The chemical problem at this site on FlgN, a protein from Eubacteriales, was one of mixed character. Its helices placed nonpolar side chains among acidic and basic ones, and an adjoining loop offered backbone groups for hydrogen bonding. A binder had to cover the greasy surface without stranding charges away from water. The structures and binding outcomes described here were all computed predictions, and none was measured by experiment.

Target sequence: MRERYIRELLSAVTAEVQKKYCSMNEVYRLTKELGEGLSNDDKLVVHMMLEMRGKELEKMKDCDICIERLIPGASEDIREKLHVALKGTVPGHVIDEKESAMWKQITDTTLATKRIWKQTVEVDRVLSRRLAGSDSYYCQAKEPSGLQTGL

Starting nanobody, 125 residues: QVQLQESGGGLVQAGGSLRLSCAASGRSLSDYAMGWFRQAPGKEREFVATIRWSDGSTYYTDSVKGRFTISRDNAKNTVYLQMNSLKPDDTAVYYCAAQYAIGTIPRSSLRYAYWGQGTQVTVSS

A model of the two together, with the target as the first chain:
Amino acid sequence: MRERYIRELLSAVTAEVQKKYCSMNEVYRLTKELGEGLSNDDKLVVHMMLEMRGKELEKMKDCDICIERLIPGASEDIREKLHVALKGTVPGHVIDEKESAMWKQITDTTLATKRIWKQTVEVDRVLSRRLAGSDSYYCQAKEPSGLQTGL
Amino acid sequence: QVQLQESGGGLVQAGGSLRLSCAASGRSLSDYAMGWFRQAPGKEREFVATIRWSDGSTYYTDSVKGRFTISRDNAKNTVYLQMNSLKPDDTAVYYCAAQYAIGTIPRSSLRYAYWGQGTQVTVSS
Repeated sequence: MRERYIRELLSAVTAEVQKKYCSMNEVYRLTKELGEGLSNDDKLVVHMMLEMRGKELEKMKDCDICIERLIPGASEDIREKLHVALKGTVPGHVIDEKESAMWKQITDTTLATKRIWKQTVEVDRVLSRRLAGSDSYYCQAKEPSGLQTGL
Repeated sequence: QVQLQESGGGLVQAGGSLRLSCAASGRSLSDYAMGWFRQAPGKEREFVATIRWSDGSTYYTDSVKGRFTISRDNAKNTVYLQMNSLKPDDTAVYYCAAQYAIGTIPRSSLRYAYWGQGTQVTVSS
């Protein structure tokens, strides 16, 4: 009963983290296509890419909200492990090999998402500099984190 | 989707003041950059001011520095543009814009996805 509950919870979190990862890849692709639209002075494509990217970013936020809703139902031990895993660190003291693999899946996918986010921010920064020299003001971007945005 | 609605435009004599408001609905603005743009007849839409919602950092075009102030109200999900010492050259339709902040805060209108319908500001001499 406890084992089934934990597996169901971790499966739900894994699904949301994977959806977030898929949307993160789309955001990266759309940011690159935004750059092509800007280079071609194609205002319609630029507008379309910005809208599509915005929708994918909202999906990532919605994933964080869904994960946030799952956390209060978890035991204190599981909440602490989720806290750590959703920041990209494998939680300690997990003896069960199947459960340990589920935690690793969550952390690995979270780290992959963070890496793509950093790449996307760099692409966006380069586009801003090309477009108008100092056209945009660069600010420190918030990294996508389930715990940061989900808590 | 973010929906934006401007208000507060009107007719004012040179040297006067107006406060524009931009109410947002549909999503929280916490992850967004907000901007004000303006478009005079026969001219392209131009950047006026921007604010990053998360940290409140601002940037202004040179012609409005010291006269205009952009600000935000988290409780009302609203952005303001306080315009003081208005000049006839400030006459334009003023637009509120929003874009999900990825790291850069764009000053080009081409980089914003969401727009209000605009509010007319007319400064008479």

Numbering ran sequentially along each chain and followed no antibody scheme. The starting design, which served as the first lead, engaged the target through CDR1 and CDR3. All substitutions were made in the binder, and each variant was built on and compared with the current lead.

## Positions 52 and 112

R52->K in CDR2 with Y112->V in CDR3 ranked far worse. No reliable pose emerged. R52 had lacked a stable target contact and Y112 had only grazed target L50, so the contacts did not explain the result.

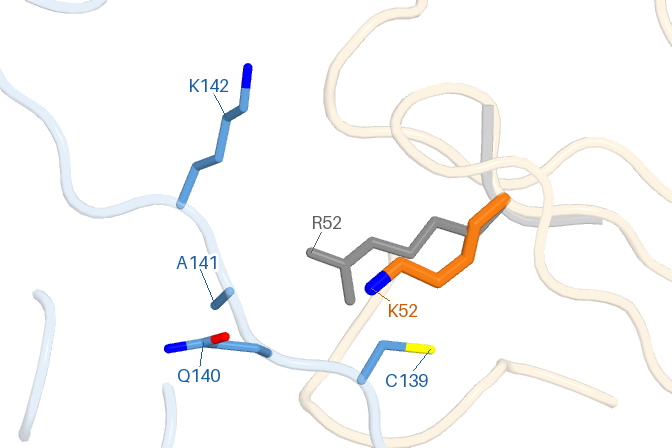
R52->K, overlaid on the earlier pose near target C139 to K142, with the old side chain gray, the new one orange and target residues blue. Only one of the repeated predictions is pictured each time, with dashes for its possible hydrogen bonds; the text counts only contacts that most of the models share.

## Positions 52, 99 and 107

Predicted binding was weaker with R52->S and the CDR3 substitutions Q99->F and R107->Q. R107 had hydrogen-bonded to the backbone of target S134 and D135, whereas glutamine bonded only to D135. S52 and F99 made marginal contacts, and although binder W53 gained target C139 and K142, the thinner grip on the loop may have mattered more.

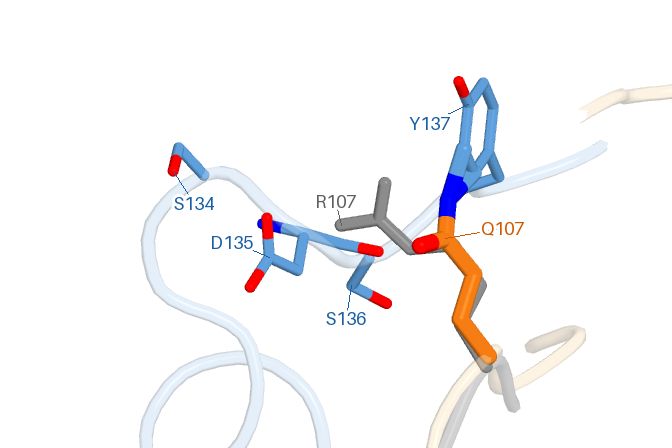
R107->Q beside target S134 to Y137.

## Positions 31 and 100

D31->S in CDR1 with Y100->W in CDR3 was predicted to be tolerated. Serine gave up the salt bridge to target K61, while the larger indole extended the packing from target L57 to E58 and K61. The loss and gain may have cancelled.

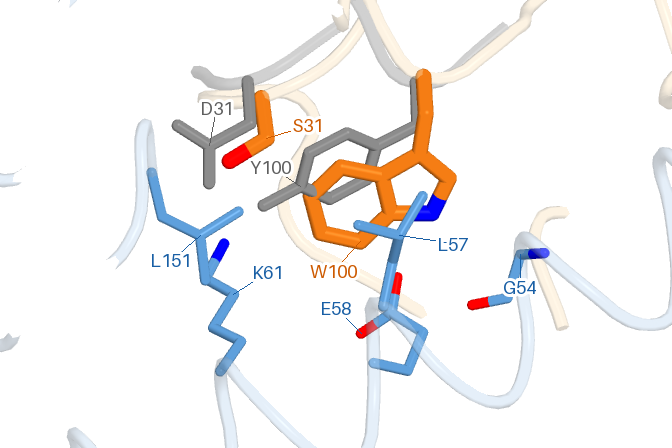
Y100->W and D31->S near target L57, E58 and K61.

## Positions 52 and 112, revisited

Combining R52->S with Y112->F left the ranking essentially unchanged. S52 had no steady contact and F112 brushed target H47 and L50, while a shifted pose cost binder I102 and T104 some packing. Neither the arginine nor the tyrosine hydroxyl appeared essential.

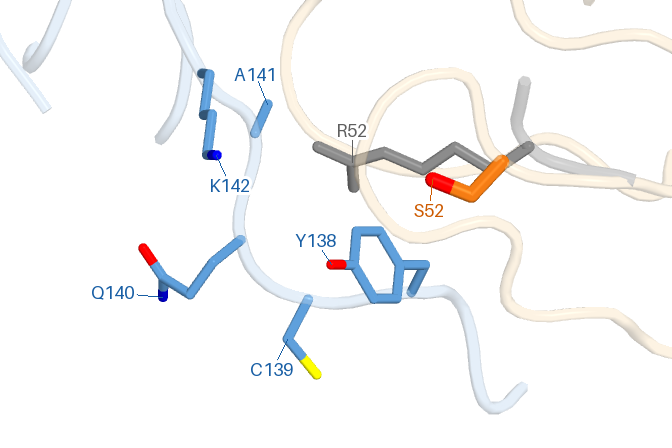
R52->S near target Y138 to K142.

## Positions 31 and 112

D31->H with Y112->H was computed to be highly unfavorable. The salt bridge to target K61 disappeared, and binder I105 left target Y137, although binder R27 gained a bridge to E58. H112, like tyrosine, scarcely reached target L50, so any harm there may have come from poorer support of CDR3 itself.

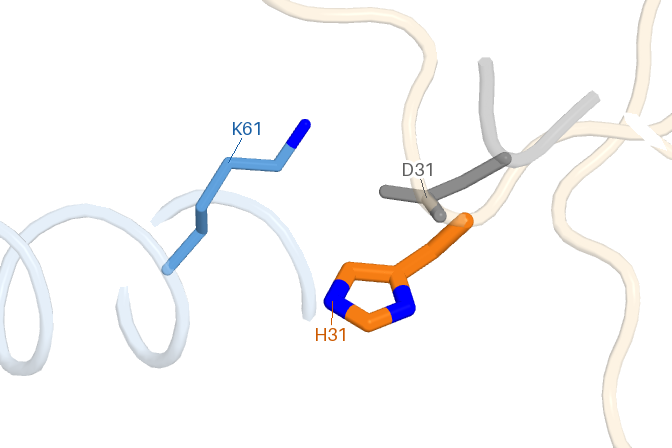
D31->H opposite target K61.

## Positions 106 and 108

The CDR3 pair P106->R and S108->N ranked level with the current lead. Where proline had no steady contact, arginine formed a salt bridge to target D124 and a hydrogen bond to S128, and N108 lay against target S134 and D135. Binder I102 and T104 both lost their interactions with D124, suggesting an exchange of partners without net gain.

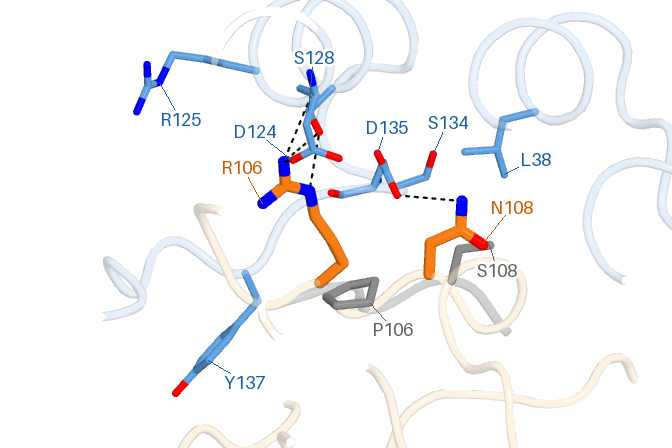
P106->R and S108->N near target D124, S128, S134 and D135.

## Positions 110 and 112

L110->F with Y112->G, both in CDR3, was predicted to be severely damaging. The nanobody adopted a different pose, and the packing of position 110 against target K43 vanished. Of the replacements for Y112, only phenylalanine had been tolerated, hinting that a six-membered aromatic ring braced the loop, though none was tested alone.

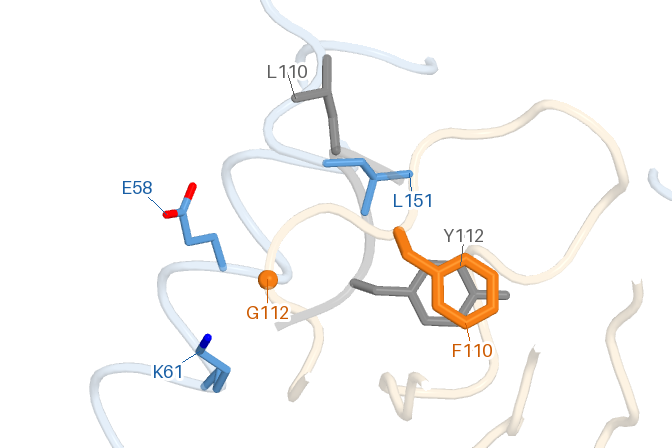
L110->F and Y112->G near target E58, K61 and L151, with the old binder overlaid on the new pose.

## Positions 103, 104 and 111

The CDR3 substitutions G103->F, T104->N and R111->W made predicted binding much weaker. F103 took over target R53, V121 and D124 from binder I102, while N104 hydrogen-bonded to target S128 instead of D124. W111 exchanged a salt bridge to D124 for packing on target L34, L50 and L127. Replacing a flexible glycine with a bulky ring may have distorted the loop, but the causes could not be separated.

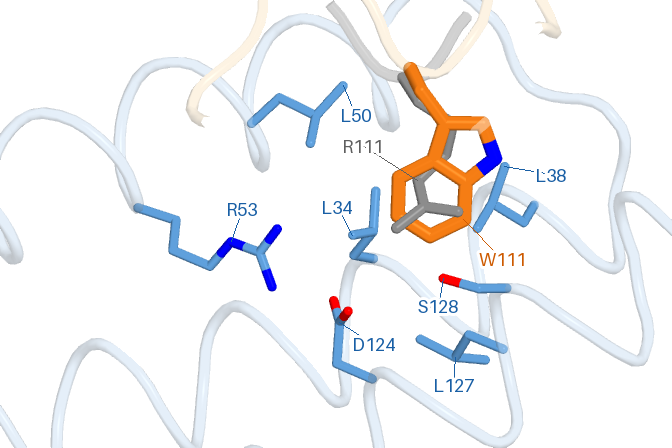
R111->W among target L34, L50, D124, L127 and S128.

## Positions 102 and 111

I102->L with R111->M was computed to be neutral. Leucine retained most of the isoleucine's packing, including target L57 and W117, but not V121. Methionine surrendered the bonds to target D124 and S128 and lay against L34 and L131. Nonpolar contact, perhaps with relief of the repulsion from target R53, apparently compensated.

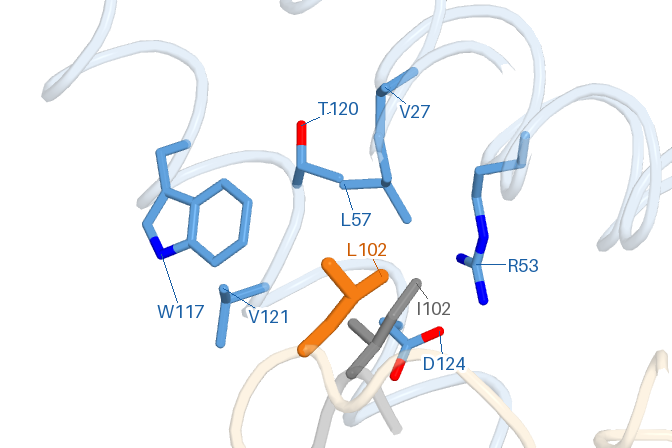
I102->L near target R53, L57, W117, V121 and D124.

## Positions 108 and 111

S108->A with R111->Q made little difference to predicted binding. Glutamine kept the hydrogen bond to target S128, and both new residues packed on L131, while the pose shifted away from target Y137 and Y138. Again, the charge at position 111 seemed dispensable.

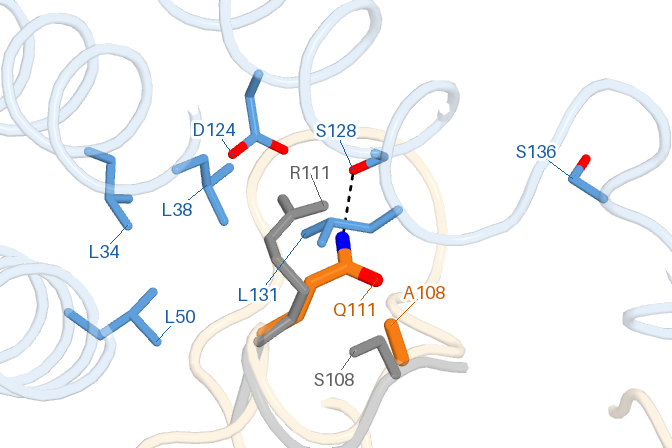
R111->Q and S108->A near target D124, S128 and L131.

## Positions 27, 102 and 110

A variant carrying R27->K in CDR1, I102->T and L110->E ranked much worse. Its placement on the target was uncertain. R27 had formed a salt bridge with target D62, I102 had covered L57, W117 and V121, and L110 had rested on K43. Making both aliphatic residues polar plausibly removed needed hydrophobic contact.

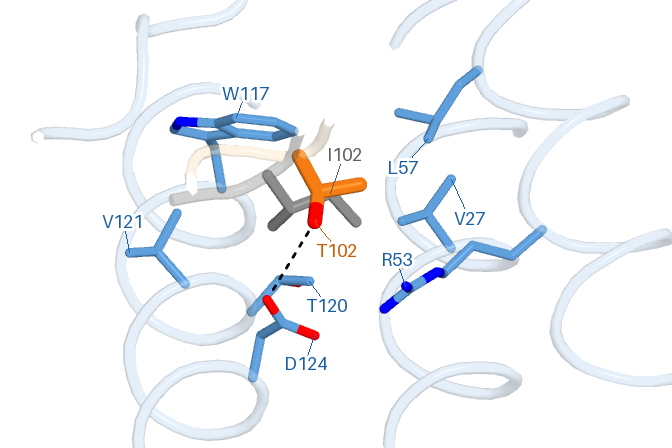
I102->T near target L57, W117 and V121.

## Positions 27 and 106

R27->H with P106->Y was computed to be unfavorable. Histidine, shorter and mostly uncharged, still packed on target E58 but lost the salt bridge to D62. Tyrosine hydrogen-bonded to target D124 and S128, yet the pose moved, and binder T104 and I105 lost their holds on D124, Y137 and Y138. As with arginine, a large residue at 106 seemed to compete with its neighbors.

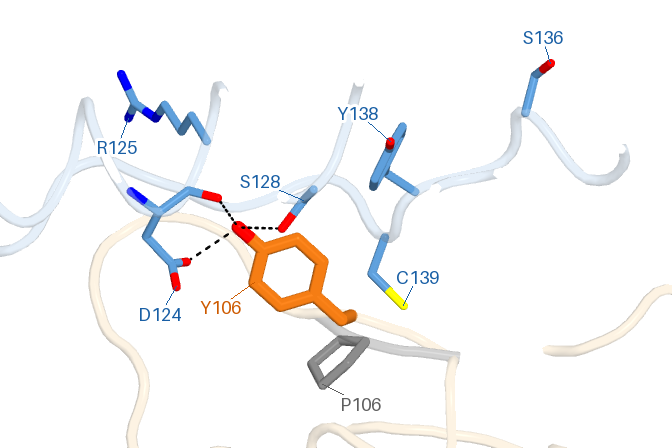
P106->Y beside target D124 and S128.

## Positions 30 and 113

Predicted binding became far weaker with S30->D in CDR1 and A113->E in CDR3. Aspartate, like serine, only skimmed target K61. Alanine had fitted against target L50, but glutamate hardly met it and the pose shifted, probably because a long, charged side chain suited that nonpolar spot poorly.

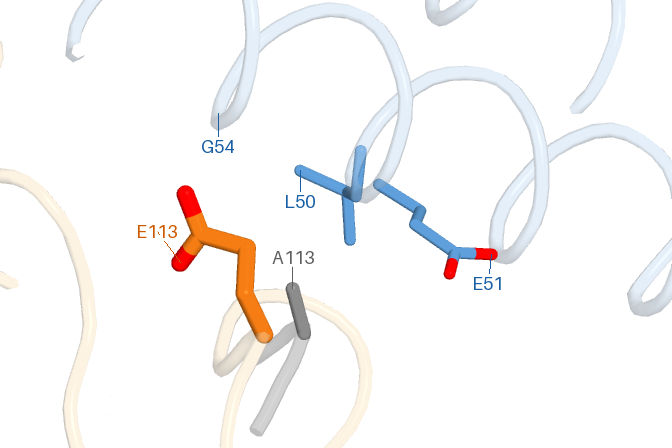
A113->E near target L50, E51 and G54.

## Positions 100 and 105

Y100->W with I105->V was predicted to be advantageous, and this variant became the current lead. Tryptophan added target E58 to the packing on L57, this time with binder D31 retained. The smaller valine stayed against target Y137 and gained a backbone-to-backbone hydrogen bond with it, perhaps by letting the chains approach more closely. Either change could have contributed.

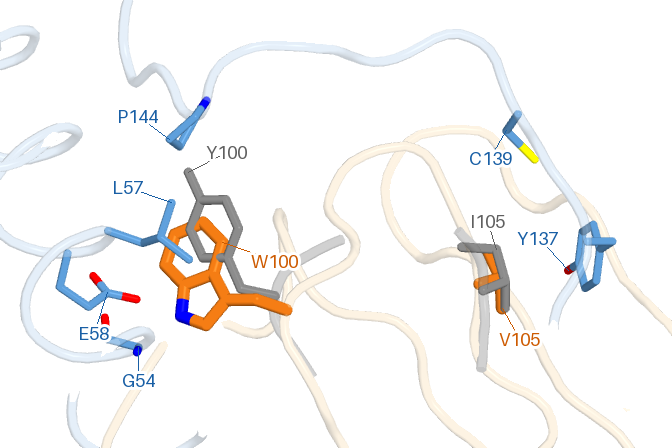
Y100->W and I105->V near target L57, E58 and Y137.

## Positions 101 and 102

A101->D with I102->L, both in CDR3, ranked better and was carried forward. Alanine had made no steady contact, whereas aspartate packed against target K142, an electrostatically suitable neighbor, though without a salt bridge. L102 kept target W117 and gained D124 but left R53, L57 and V121, and binder Y32 lost its hydrogen bond to E58. The contacts explained the gain only partly.

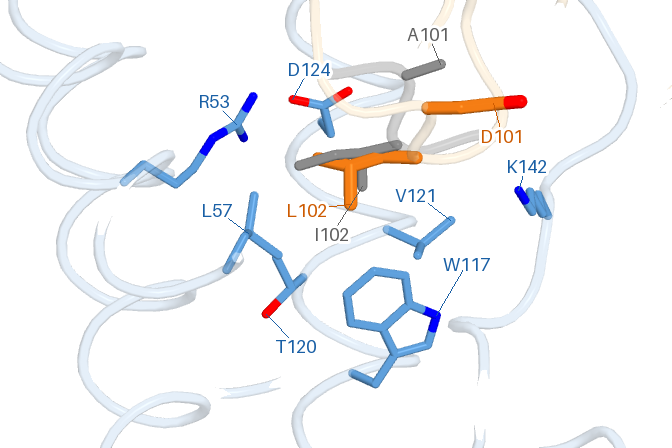
I102->L and A101->D near target W117, D124 and K142.

## Positions 107, 108 and 111

With R107->Q, S108->K and R111->W, predicted binding was stronger, and all three entered the current lead. Q107 held the backbone of target D135, and K108 reached L131 and A132, beyond the range of serine. W111 gave up the bonds to target D124 and S128, escaped the like charge of R53, and nestled among L34, L38, V46, L50, L127 and L131. This burial was a plausible source of the gain, but both W111 and Q107 had appeared in poorer variants, so context evidently mattered.

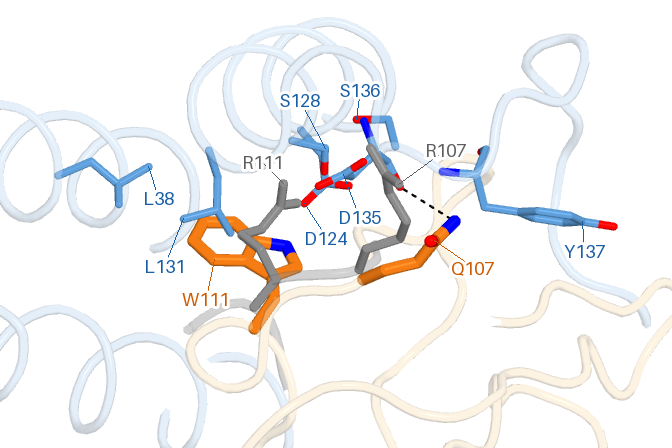
R111->W and R107->Q near target L38, L131 and D135.

## Positions 100 and 114

W100->R with Y114->Q in CDR3 was predicted to be very damaging. Arginine formed a salt bridge with target E58 but lost the packing on G54, and binder W111 withdrew from target L38 and V46. Position 114 was marginal to the interface before and after. An exposed ion pair apparently could not make up for removing the aromatic rings.

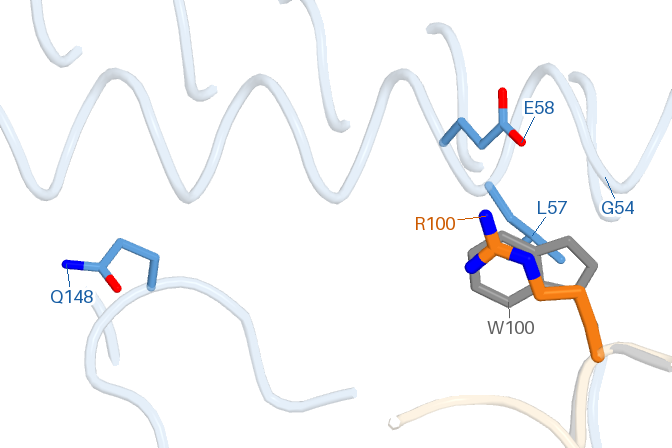
W100->R beside target G54, L57 and E58.

## Positions 31 and 110

D31->S with L110->V ranked worse. The salt bridge to target K61 became a hydrogen bond, and the shorter valine kept target V46 but lost K43. The pose shifted, and binder Q107 lost its bond to target D135, suggesting that one or both original residues had steadied the orientation.

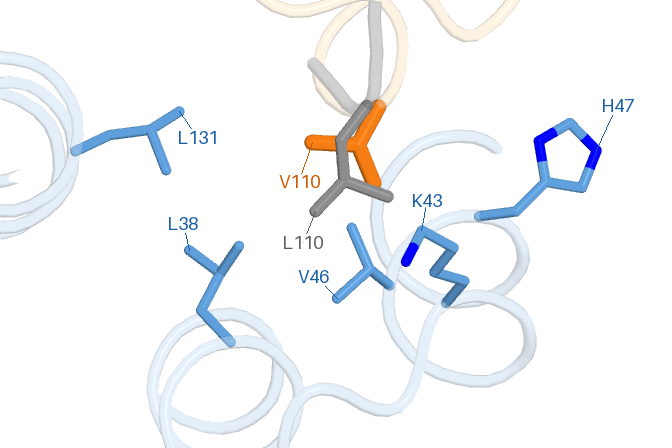
L110->V near target K43 and V46.

## The resulting design

The best design combined Y100->W, A101->D, I102->L, I105->V, R107->Q, S108->K and R111->W. It ranked far better than the starting nanobody, and its interface was predicted with confidence.

Its sequence was: QVQLQESGGGLVQAGGSLRLSCAASGRSLSDYAMGWFRQAPGKEREFVATIRWSDGSTYYTDSVKGRFTISRDNAKNTVYLQMNSLKPDDTAVYYCAAQWDLGTVPQKSLWYAYWGQGTQVTVSS

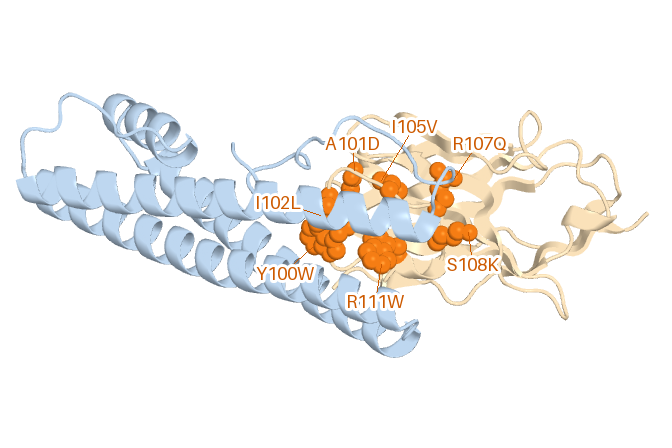
The whole final complex, with the target pale blue, the binder pale orange and side chains differing from the start as orange spheres.

The predictions favored a CDR3 that covered the nonpolar parts of the helices, although no substitution was tested alone. Tryptophan at binder position 111 occupied the leucine-rich patch around target L34, L50 and L131, flanked by L110 on target K43 and V46, a small A113 on L50, and the long K108 on L131 and A132. Another tryptophan at 100 lay across target G54, L57 and E58, and position 102 suited an aliphatic residue.

Polar interactions framed this core. Binder R27 and D31 paired with target D62 and K61, while V105 and Q107 hydrogen-bonded to the target backbone at Y137 and D135. Binder R52, S57 and Y59 in CDR2 also gathered around target Y137.

The predictions argued against charged residues at 100, 110 and 113, bulk at 103, and giving up the CDR1 salt bridges. They favored keeping tyrosine or phenylalanine at 112 despite its slight contact, and offered no reward for extra polar bonds at 106 that displaced existing ones.